The starting design is a nanobody (VHH) modelled against an EF-hand domain pair from Streptomyces. It sits mainly along the target's first helix, which it contacts through all three CDR loops and several framework residues. All structures and binding effects described here are computed, and none has been measured.

Target sequence: MTTLDPALKAVTDQMRIIGDADGDGRIDIEEFLAALKGIGIDRAHAQRAFEEADKDRDGALGYEEAVTAAWKALQ

Starting design: QVQLVETGGGLVQPGGSLRLSCTASGYTPDEVFLNWVRQAPGKGLEWLSGIITDKGSTYYVDSVKGRFTISRDNAKNTLYLQMNSLQPDDTAVYFCARTDYYDMYYGEVYWGQGTQVTVSS

The two are predicted to dock like this:
Amino acid sequence: MTTLDPALKAVTDQMRIIGDADGDGRIDIEEFLAALKGIGIDRAHAQRAFEEADKDRDGALGYEEAVTAAWKALQ
Amino acid sequence: QVQLVETGGGLVQPGGSLRLSCTASGYTPDEVFLNWVRQAPGKGLEWLSGIITDKGSTYYVDSVKGRFTISRDNAKNTLYLQMNSLQPDDTAVYFCARTDYYDMYYGEVYWGQGTQVTVSS
Repeated sequence: MTTLDPALKAVTDQMRIIGDADGDGRIDIEEFLAALKGIGIDRAHAQRAFEEADKDRDGALGYEEAVTAAWKALQ
Repeated sequence: QVQLVETGGGLVQPGGSLRLSCTASGYTPDEVFLNWVRQAPGKGLEWLSGIITDKGSTYYVDSVKGRFTISRDNAKNTLYLQMNSLQPDDTAVYFCARTDYYDMYYGEVYWGQGTQVTVSS
């Protein structure tokens, strides 16, 4: 059983809500940066994590990629 | 079956206040994430605030910090959003949403039907 950090849960659920509502599950960089800022991750760290995860360089991540990127940024 | 119902929306003048309520029925686990989200006319969704039940941790997007306050009454199974200093930009349909705490990648989002807030002179 994995106990989620409340901060990680807040970020991942925020992104889940956005992805579920628009139906395609894509998280753009502005949504990602806003979510991480809300838990105290500075813009530079969040932007690096997003860019490393954005393999297609299209400025958006699928939900699972975004969650993984956020988790790495919190490490 | 989980159902969420928002109430408390309406027409208010700039500078005014409203308190939104979201009442849940059906089974609610001990710990969930409860959220307020809005959608302005012709725009996408904007996440505003969330509270992790049981722990009580709260989170806000920067644009509403200091003006909006999320809270919960466990006895009434009701989530609140107190909105102060409202401006025309706050005009939107406001939704509450619940996400389950147990699964980081796969989990349902439960939505209410929304309540309209209109801020106009």

Numbering is sequential along each chain and follows no antibody scheme. Binder Phe33 and Thr99 meet target Asp13, binder Asn35, Val109 and Trp111 gather around target Ile17, and binder Asp62 forms a salt bridge with target Lys37. Each candidate is made from and compared with the reference, the best design so far.

The first candidate changes Val32 to Tyr in CDR1, where the valine has no steady target contact. Once the substitution is made, the predicted interaction is about as strong as in the reference. The pose shifts and some neighbouring contacts are exchanged, but the tyrosine also finds no steady partner. The substitution is not kept.

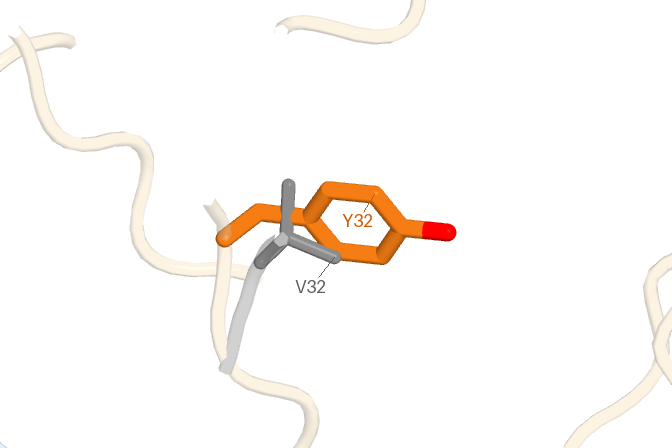
Val32 to Tyr, with the old binder laid onto the new pose, the old side chain gray and the new orange; target residues, blue in close-ups, are too distant to appear here. Throughout, dashed lines are the polar contacts of just the one model drawn; the text counts only contacts that most of the models share.

In CDR3, the binder is changed by Tyr105 to His, replacing a ring that only grazes target Arg16, Tyr63 and Glu64. What follows is impaired predicted binding. The candidate cannot be placed with confidence, and the tyrosine's light contacts do not explain the loss.

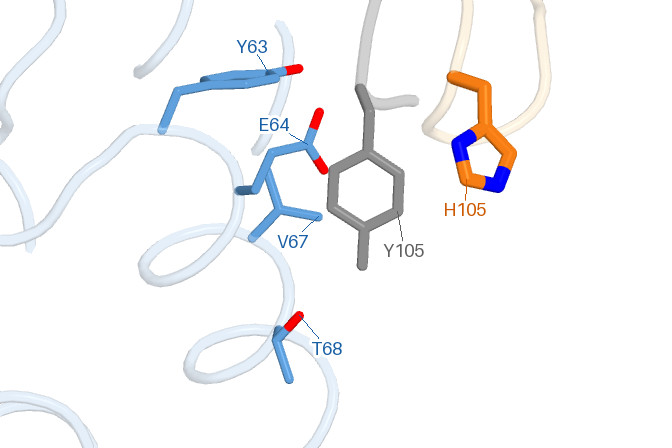
Tyr105 to His, with target Tyr63, Glu64, Val67 and Thr68.

The next candidate combines Phe33 to Glu, Tyr59 to Thr and Val109 to Ile. Phe33 rests on target Ala10 and Asp13, and Val109 on target Ile17. Tyr59, in CDR2, hydrogen-bonds to the backbone of target Pro6 and lies against Ala7, Ala10 and Ile39. The computed affinity trails that of the reference, and no reliable pose emerges. A carboxylate near target Asp13 and the removal of two rings are plausible causes, but their effects cannot be separated here.

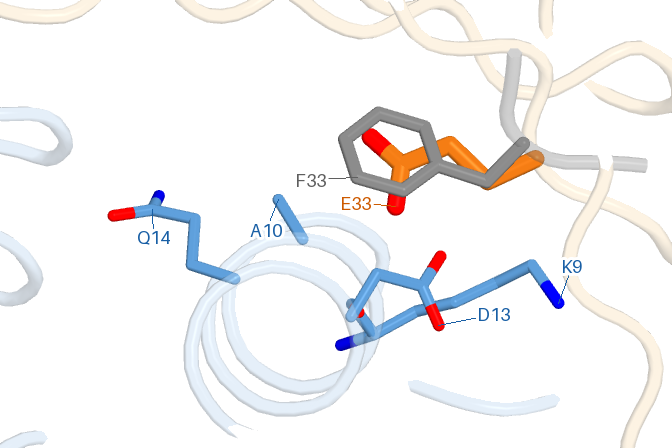
Phe33 to Glu, with target Lys9, Ala10, Asp13 and Gln14.

Tyr101 to Gln replaces a CDR3 residue that hydrogen-bonds to the backbone of target Leu4 and leans on Lys9. Predicted affinity goes up, and this candidate becomes the reference. The glutamine contacts target Leu4 and hydrogen-bonds to Thr12, while binder Met104 gains contact with target Trp71. A slimmer polar side chain may fit the start of the helix better than a ring does.

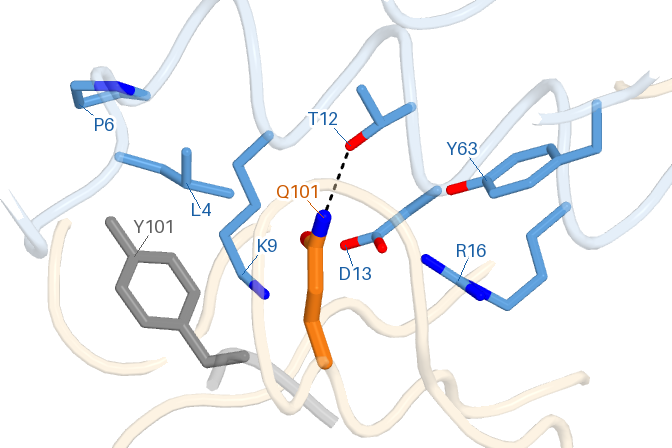
Tyr101 to Gln, with target residues including Leu4, Lys9 and Thr12.

Ile52 to Tyr enlarges a CDR2 side chain that touches target Pro6 and Lys9. With this substitution, recognition of the target is expected to deteriorate. The tyrosine keeps target Lys9 and bonds to the backbone of Ala10, but both it and binder Lys55 lose target Pro6. The new hydrogen bond apparently does not repay the cost of accommodating the ring.

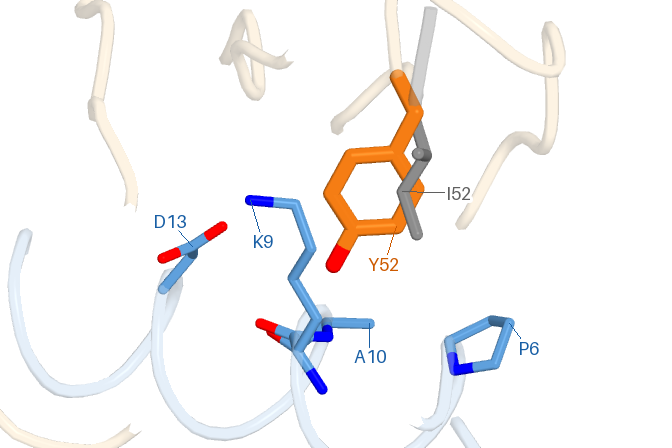
Ile52 to Tyr, with target Pro6, Lys9, Ala10 and Asp13.

Thr99 to Lys alters a CDR3 residue that hydrogen-bonds to target Asp13 and fits against both Asp13 and Ile17. The change hurts modelled binding. The lysine forms a salt bridge with target Asp13, but it leaves Ile17 and lies close to the positive Arg16. Repulsion and lost packing probably outweigh the new charge pair.

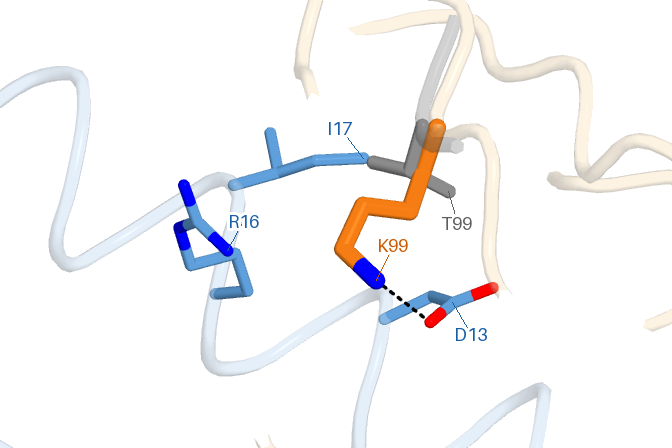
Thr99 to Lys, with target Asp13, Arg16 and Ile17.

Val32 to Tyr, Phe33 to Ser and Gly107 to Ser are made together. In the reference, Val32 and Gly107 only brush target Lys9 and Arg16, respectively, while Phe33 covers target Ala10 and Asp13. The predicted interaction is strengthened, and all three substitutions are carried forward. Ser33 hydrogen-bonds to target Asp13, Ser107 bonds through its backbone to target Arg16, and Tyr32 remains marginal. Among other adjustments, binder Thr99 gains a bond to target Lys9 and binder Trp111 loses one to target Asp20. A hydroxyl plausibly suits the aspartate better than a phenyl ring does, although no single substitution can be credited.

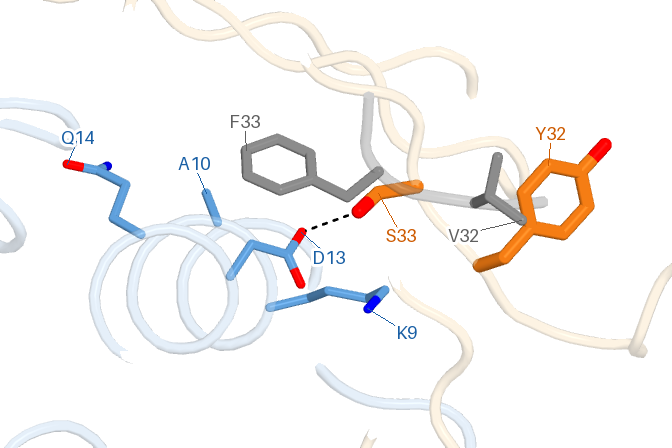
Phe33 to Ser and Val32 to Tyr, with target Lys9, Ala10, Asp13 and Gln14.

The binder is next changed by Tyr105 to Phe. The tyrosine now lies against target Glu64 and Val67 and hydrogen-bonds to Thr68. No net effect on binding is predicted, and the reference stands. Phenylalanine keeps the packing without the hydrogen bond, which suggests that the ring matters more than its hydroxyl.

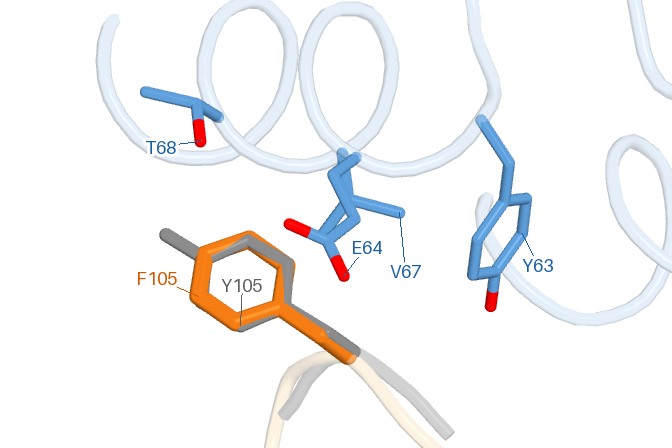
Tyr105 to Phe, with target Tyr63, Glu64, Val67 and Thr68.

Thr53 to Ser removes a methyl group from a CDR2 residue with no lasting target contact. The computed affinity exceeds that of the reference, so the substitution is kept. The serine makes no steady contact either, and binder Ile52 loses its contact with target Pro6. The contacts do not explain the gain.

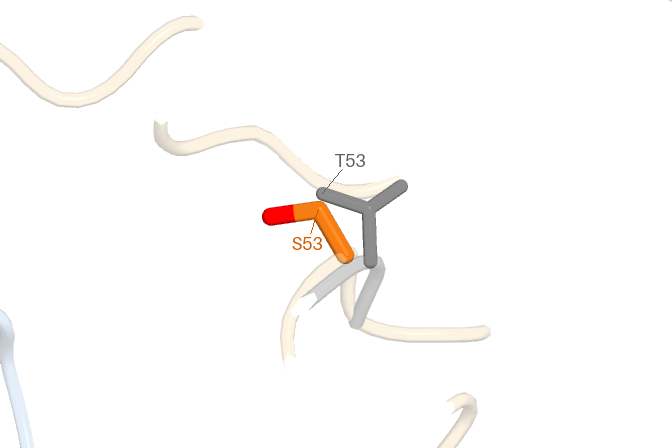
Thr53 to Ser, with no target residue near enough to be drawn.

Gln101 to Phe replaces a side chain that, in this reference, touches target Leu4 and hydrogen-bonds to Lys9. Predicted affinity goes down sharply. The ring lies against target Lys9 and Thr12 without a hydrogen bond, and binder Val109 loses target Ile17. Together with the earlier tyrosine, this suggests that the site prefers a flexible polar group to an aromatic one.

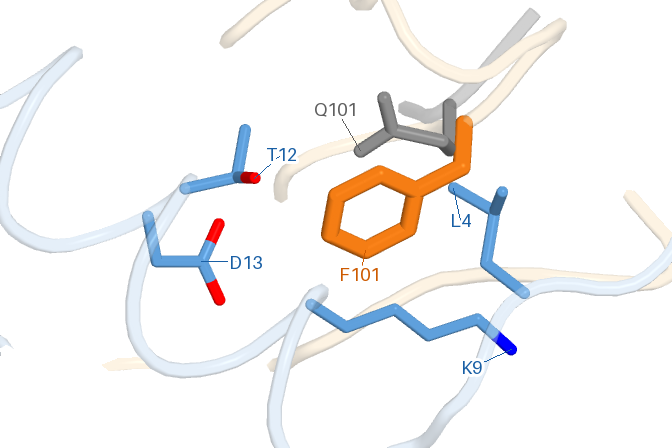
Gln101 to Phe, with target Leu4, Lys9, Thr12 and Asp13.

Thr99 to Asn exchanges a residue that now hydrogen-bonds to target Lys9 and Asp13 while still touching Ile17. Should this substitution be made, recognition is predicted to worsen. The asparagine keeps a bond to target Asp13 and meets Arg16, but gives up Lys9 and Ile17. Threonine's compact pairing of hydroxyl and methyl groups seems better matched to this partly charged, partly nonpolar surface.

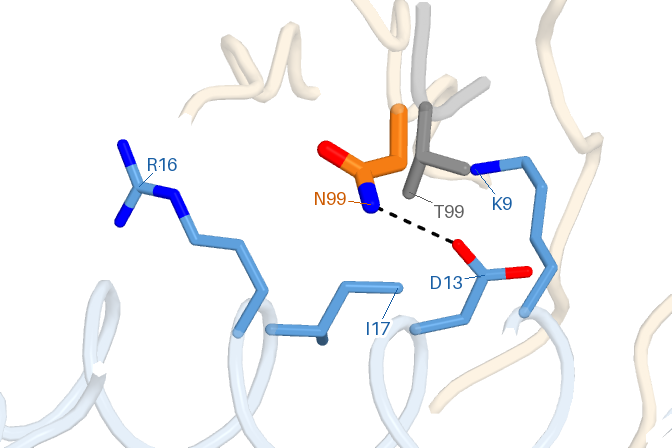
Thr99 to Asn, with target Lys9, Asp13, Arg16 and Ile17.

Ser33 to Glu replaces the CDR1 hydroxyl that bonds to target Asp13. The change badly hurts predicted binding and leaves no dependable pose. The likely cause is a longer, negatively charged side chain beside the aspartate, a reading consistent with the earlier combination that contained Glu33.

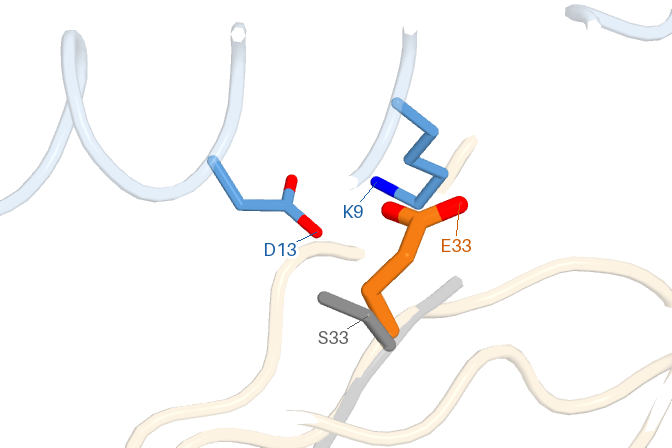
Ser33 to Glu, with the candidate laid onto the reference pose beside target Lys9 and Asp13.

Tyr102 to His alters a CDR3 residue that just reaches target Met1. Once it is made, the modelled interaction is essentially preserved, and the reference is unchanged. The histidine has no steady target contact, so the glancing touch on the target's terminus probably contributes little.

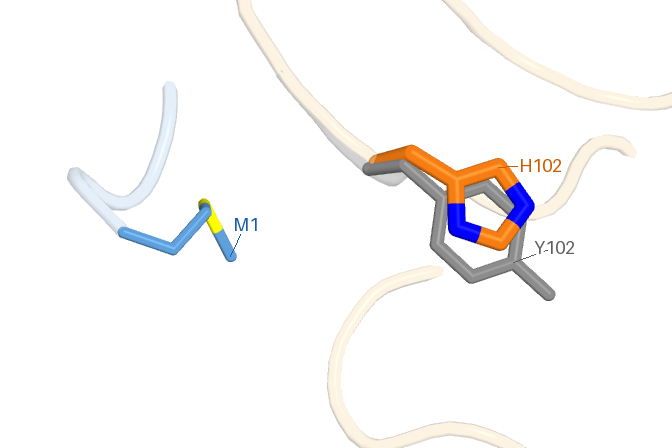
Tyr102 to His, with target Met1.

The binder is then changed by Thr99 to Pro, at the residue that engages target Lys9, Asp13 and Ile17. A large impairment of predicted binding follows. Proline still fits against target Asp13 and Ile17 but makes none of the threonine's hydrogen bonds, and binder Glu31 and Gln101 lose contacts with the target's N-terminal loop. Proline has neither a hydroxyl nor a backbone NH and restricts the loop's shape, all of which may contribute.

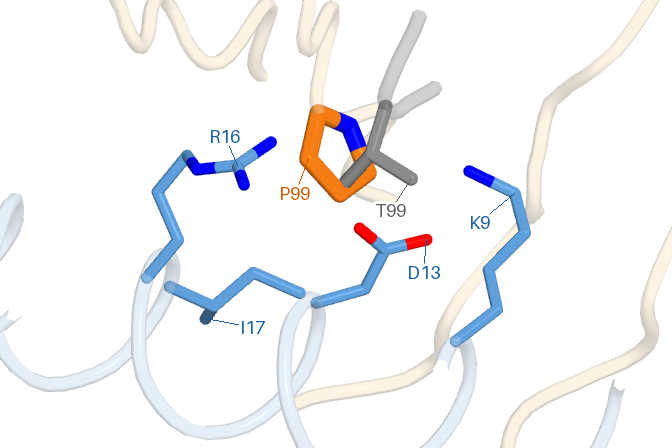
Thr99 to Pro, with target Lys9, Asp13, Arg16 and Ile17.

Another candidate combines Ser33 to Ala, Tyr102 to His and Tyr105 to Thr. Ser33 bonds to target Asp13, Tyr102 skims target Met1, and Tyr105 engages target Glu64, Val67 and Thr68. The expected affinity falls short of the reference. Ala33 loses the hydrogen bond, and His102 has no steady partner. Thr105 keeps target Val67 and adds a backbone bond to Tyr63, while binder Met104 leaves target Val67 and Trp71. Since His102 alone is about neutral, the loss probably arises at binder position 33, 105 or both.

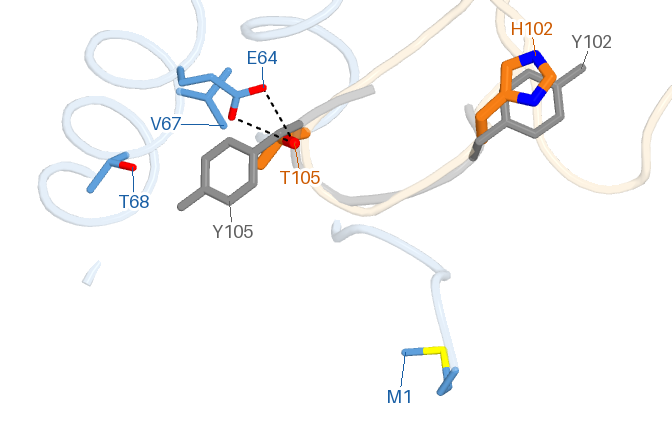
Tyr105 to Thr and Tyr102 to His, with target Met1, Glu64, Val67 and Thr68.

Tyr59 to Val shortens a side chain that now spans target Pro6, Ala10 and Ile39 and hydrogen-bonds to the backbone of Ala7. Predicted affinity drops steeply, and the binder's placement becomes uncertain. Valine is presumably too short to cover this nonpolar patch, and its side chain cannot supply the hydrogen bond.

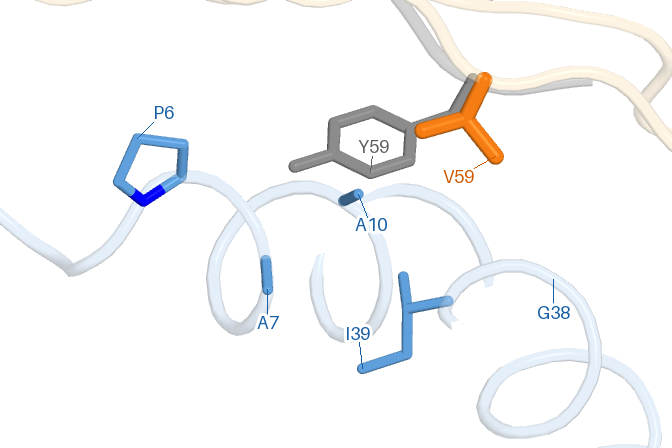
Tyr59 to Val, with the candidate laid onto the reference pose beside target Pro6, Ala7, Ala10, Gly38 and Ile39.

Tyr105 to Arg puts a positive charge in place of the ring that contacts target Glu64, Val67 and Thr68. Recognition is predicted to deteriorate greatly. The arginine forms no salt bridge with target Glu64 and only grazes Arg16, while binder Met104 loses target Val67. Of the replacements tried here, only phenylalanine matches tyrosine, which points to a preference for a largely nonpolar, six-membered ring.

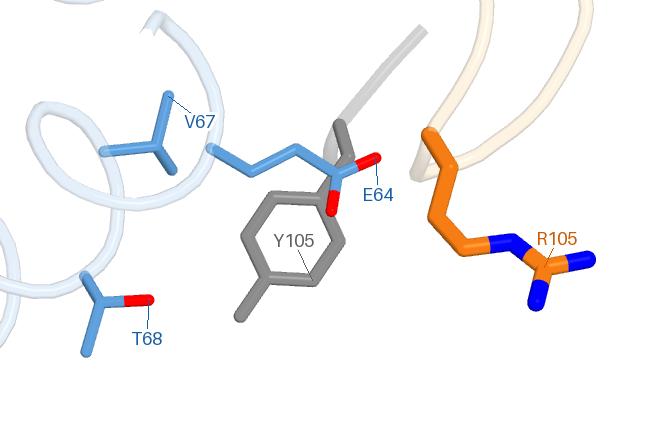
Tyr105 to Arg, with target Glu64, Val67 and Thr68.

Glu31 to Phe replaces a CDR1 residue that touches target Thr3 and Lys9 and hydrogen-bonds to the backbone of Leu4. The change hurts computed binding. The ring contacts all three residues but makes no hydrogen bond, and binder Asp54 and Val109 lose target Pro6 and Ile17, respectively. Packing alone appears not to replace a polar, acidic group near the target's lysine.

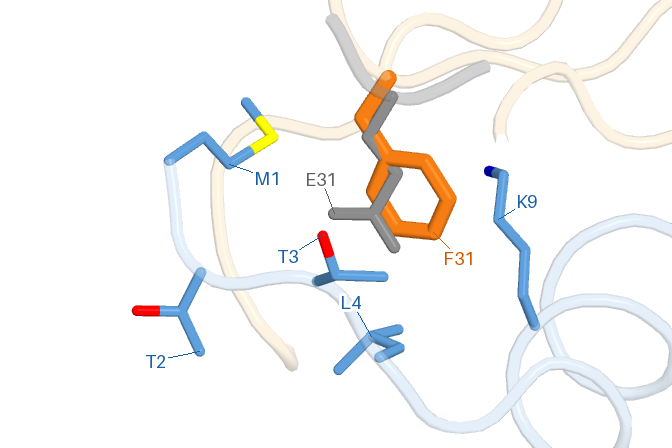
Glu31 to Phe, with target Met1, Thr2, Thr3, Leu4 and Lys9.

The best design in the series carries Val32 to Tyr, Phe33 to Ser, Thr53 to Ser, Tyr101 to Gln and Gly107 to Ser. Its predicted binding is far better than that of the starting design, and its interface is modelled with moderate confidence.

Final design: QVQLVETGGGLVQPGGSLRLSCTASGYTPDEYSLNWVRQAPGKGLEWLSGIISDKGSTYYVDSVKGRFTISRDNAKNTLYLQMNSLQPDDTAVYFCARTDQYDMYYSEVYWGQGTQVTVSS

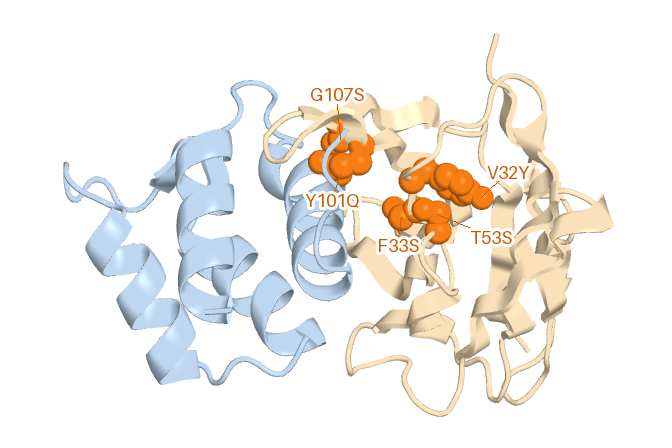
The whole final complex, with the target pale blue, the binder pale orange and the side chains that differ from the start as orange spheres.

Against this target, the predictions favor a binder that meets the charged face of the first helix with compact, neutral hydrogen-bonding groups. These are Ser33 for target Asp13, and Thr99 for target Lys9, Asp13 and the adjacent Ile17. Near target Leu4 and Lys9, they favor the longer polar side chains of binder Gln101 and Glu31. Aromatic rings are preferred on either side of this polar centre, with binder Tyr59 over target Pro6, Ala10 and Ile39, and Tyr or Phe at binder position 105 against target Glu64 and Val67. The best model also surrounds target Ile17 with binder Asn35, Val37, Val109 and Trp111 and pairs binder Asp62 with target Lys37, although no candidate tests these residues alone. Serine is favored at binder position 53 for reasons that remain unclear, while positions 32 and 102 tolerate the substitutions tried.

On the binder, the predictions argue against glutamate at position 33, against lysine, asparagine or proline at 99, and against aromatic rings at 31, 52 and 101. They also disfavor shrinking Tyr59 or replacing Tyr105 with histidine or arginine. A new salt bridge or hydrogen bond does not ensure better predicted binding when it displaces existing packing or brings like charges together.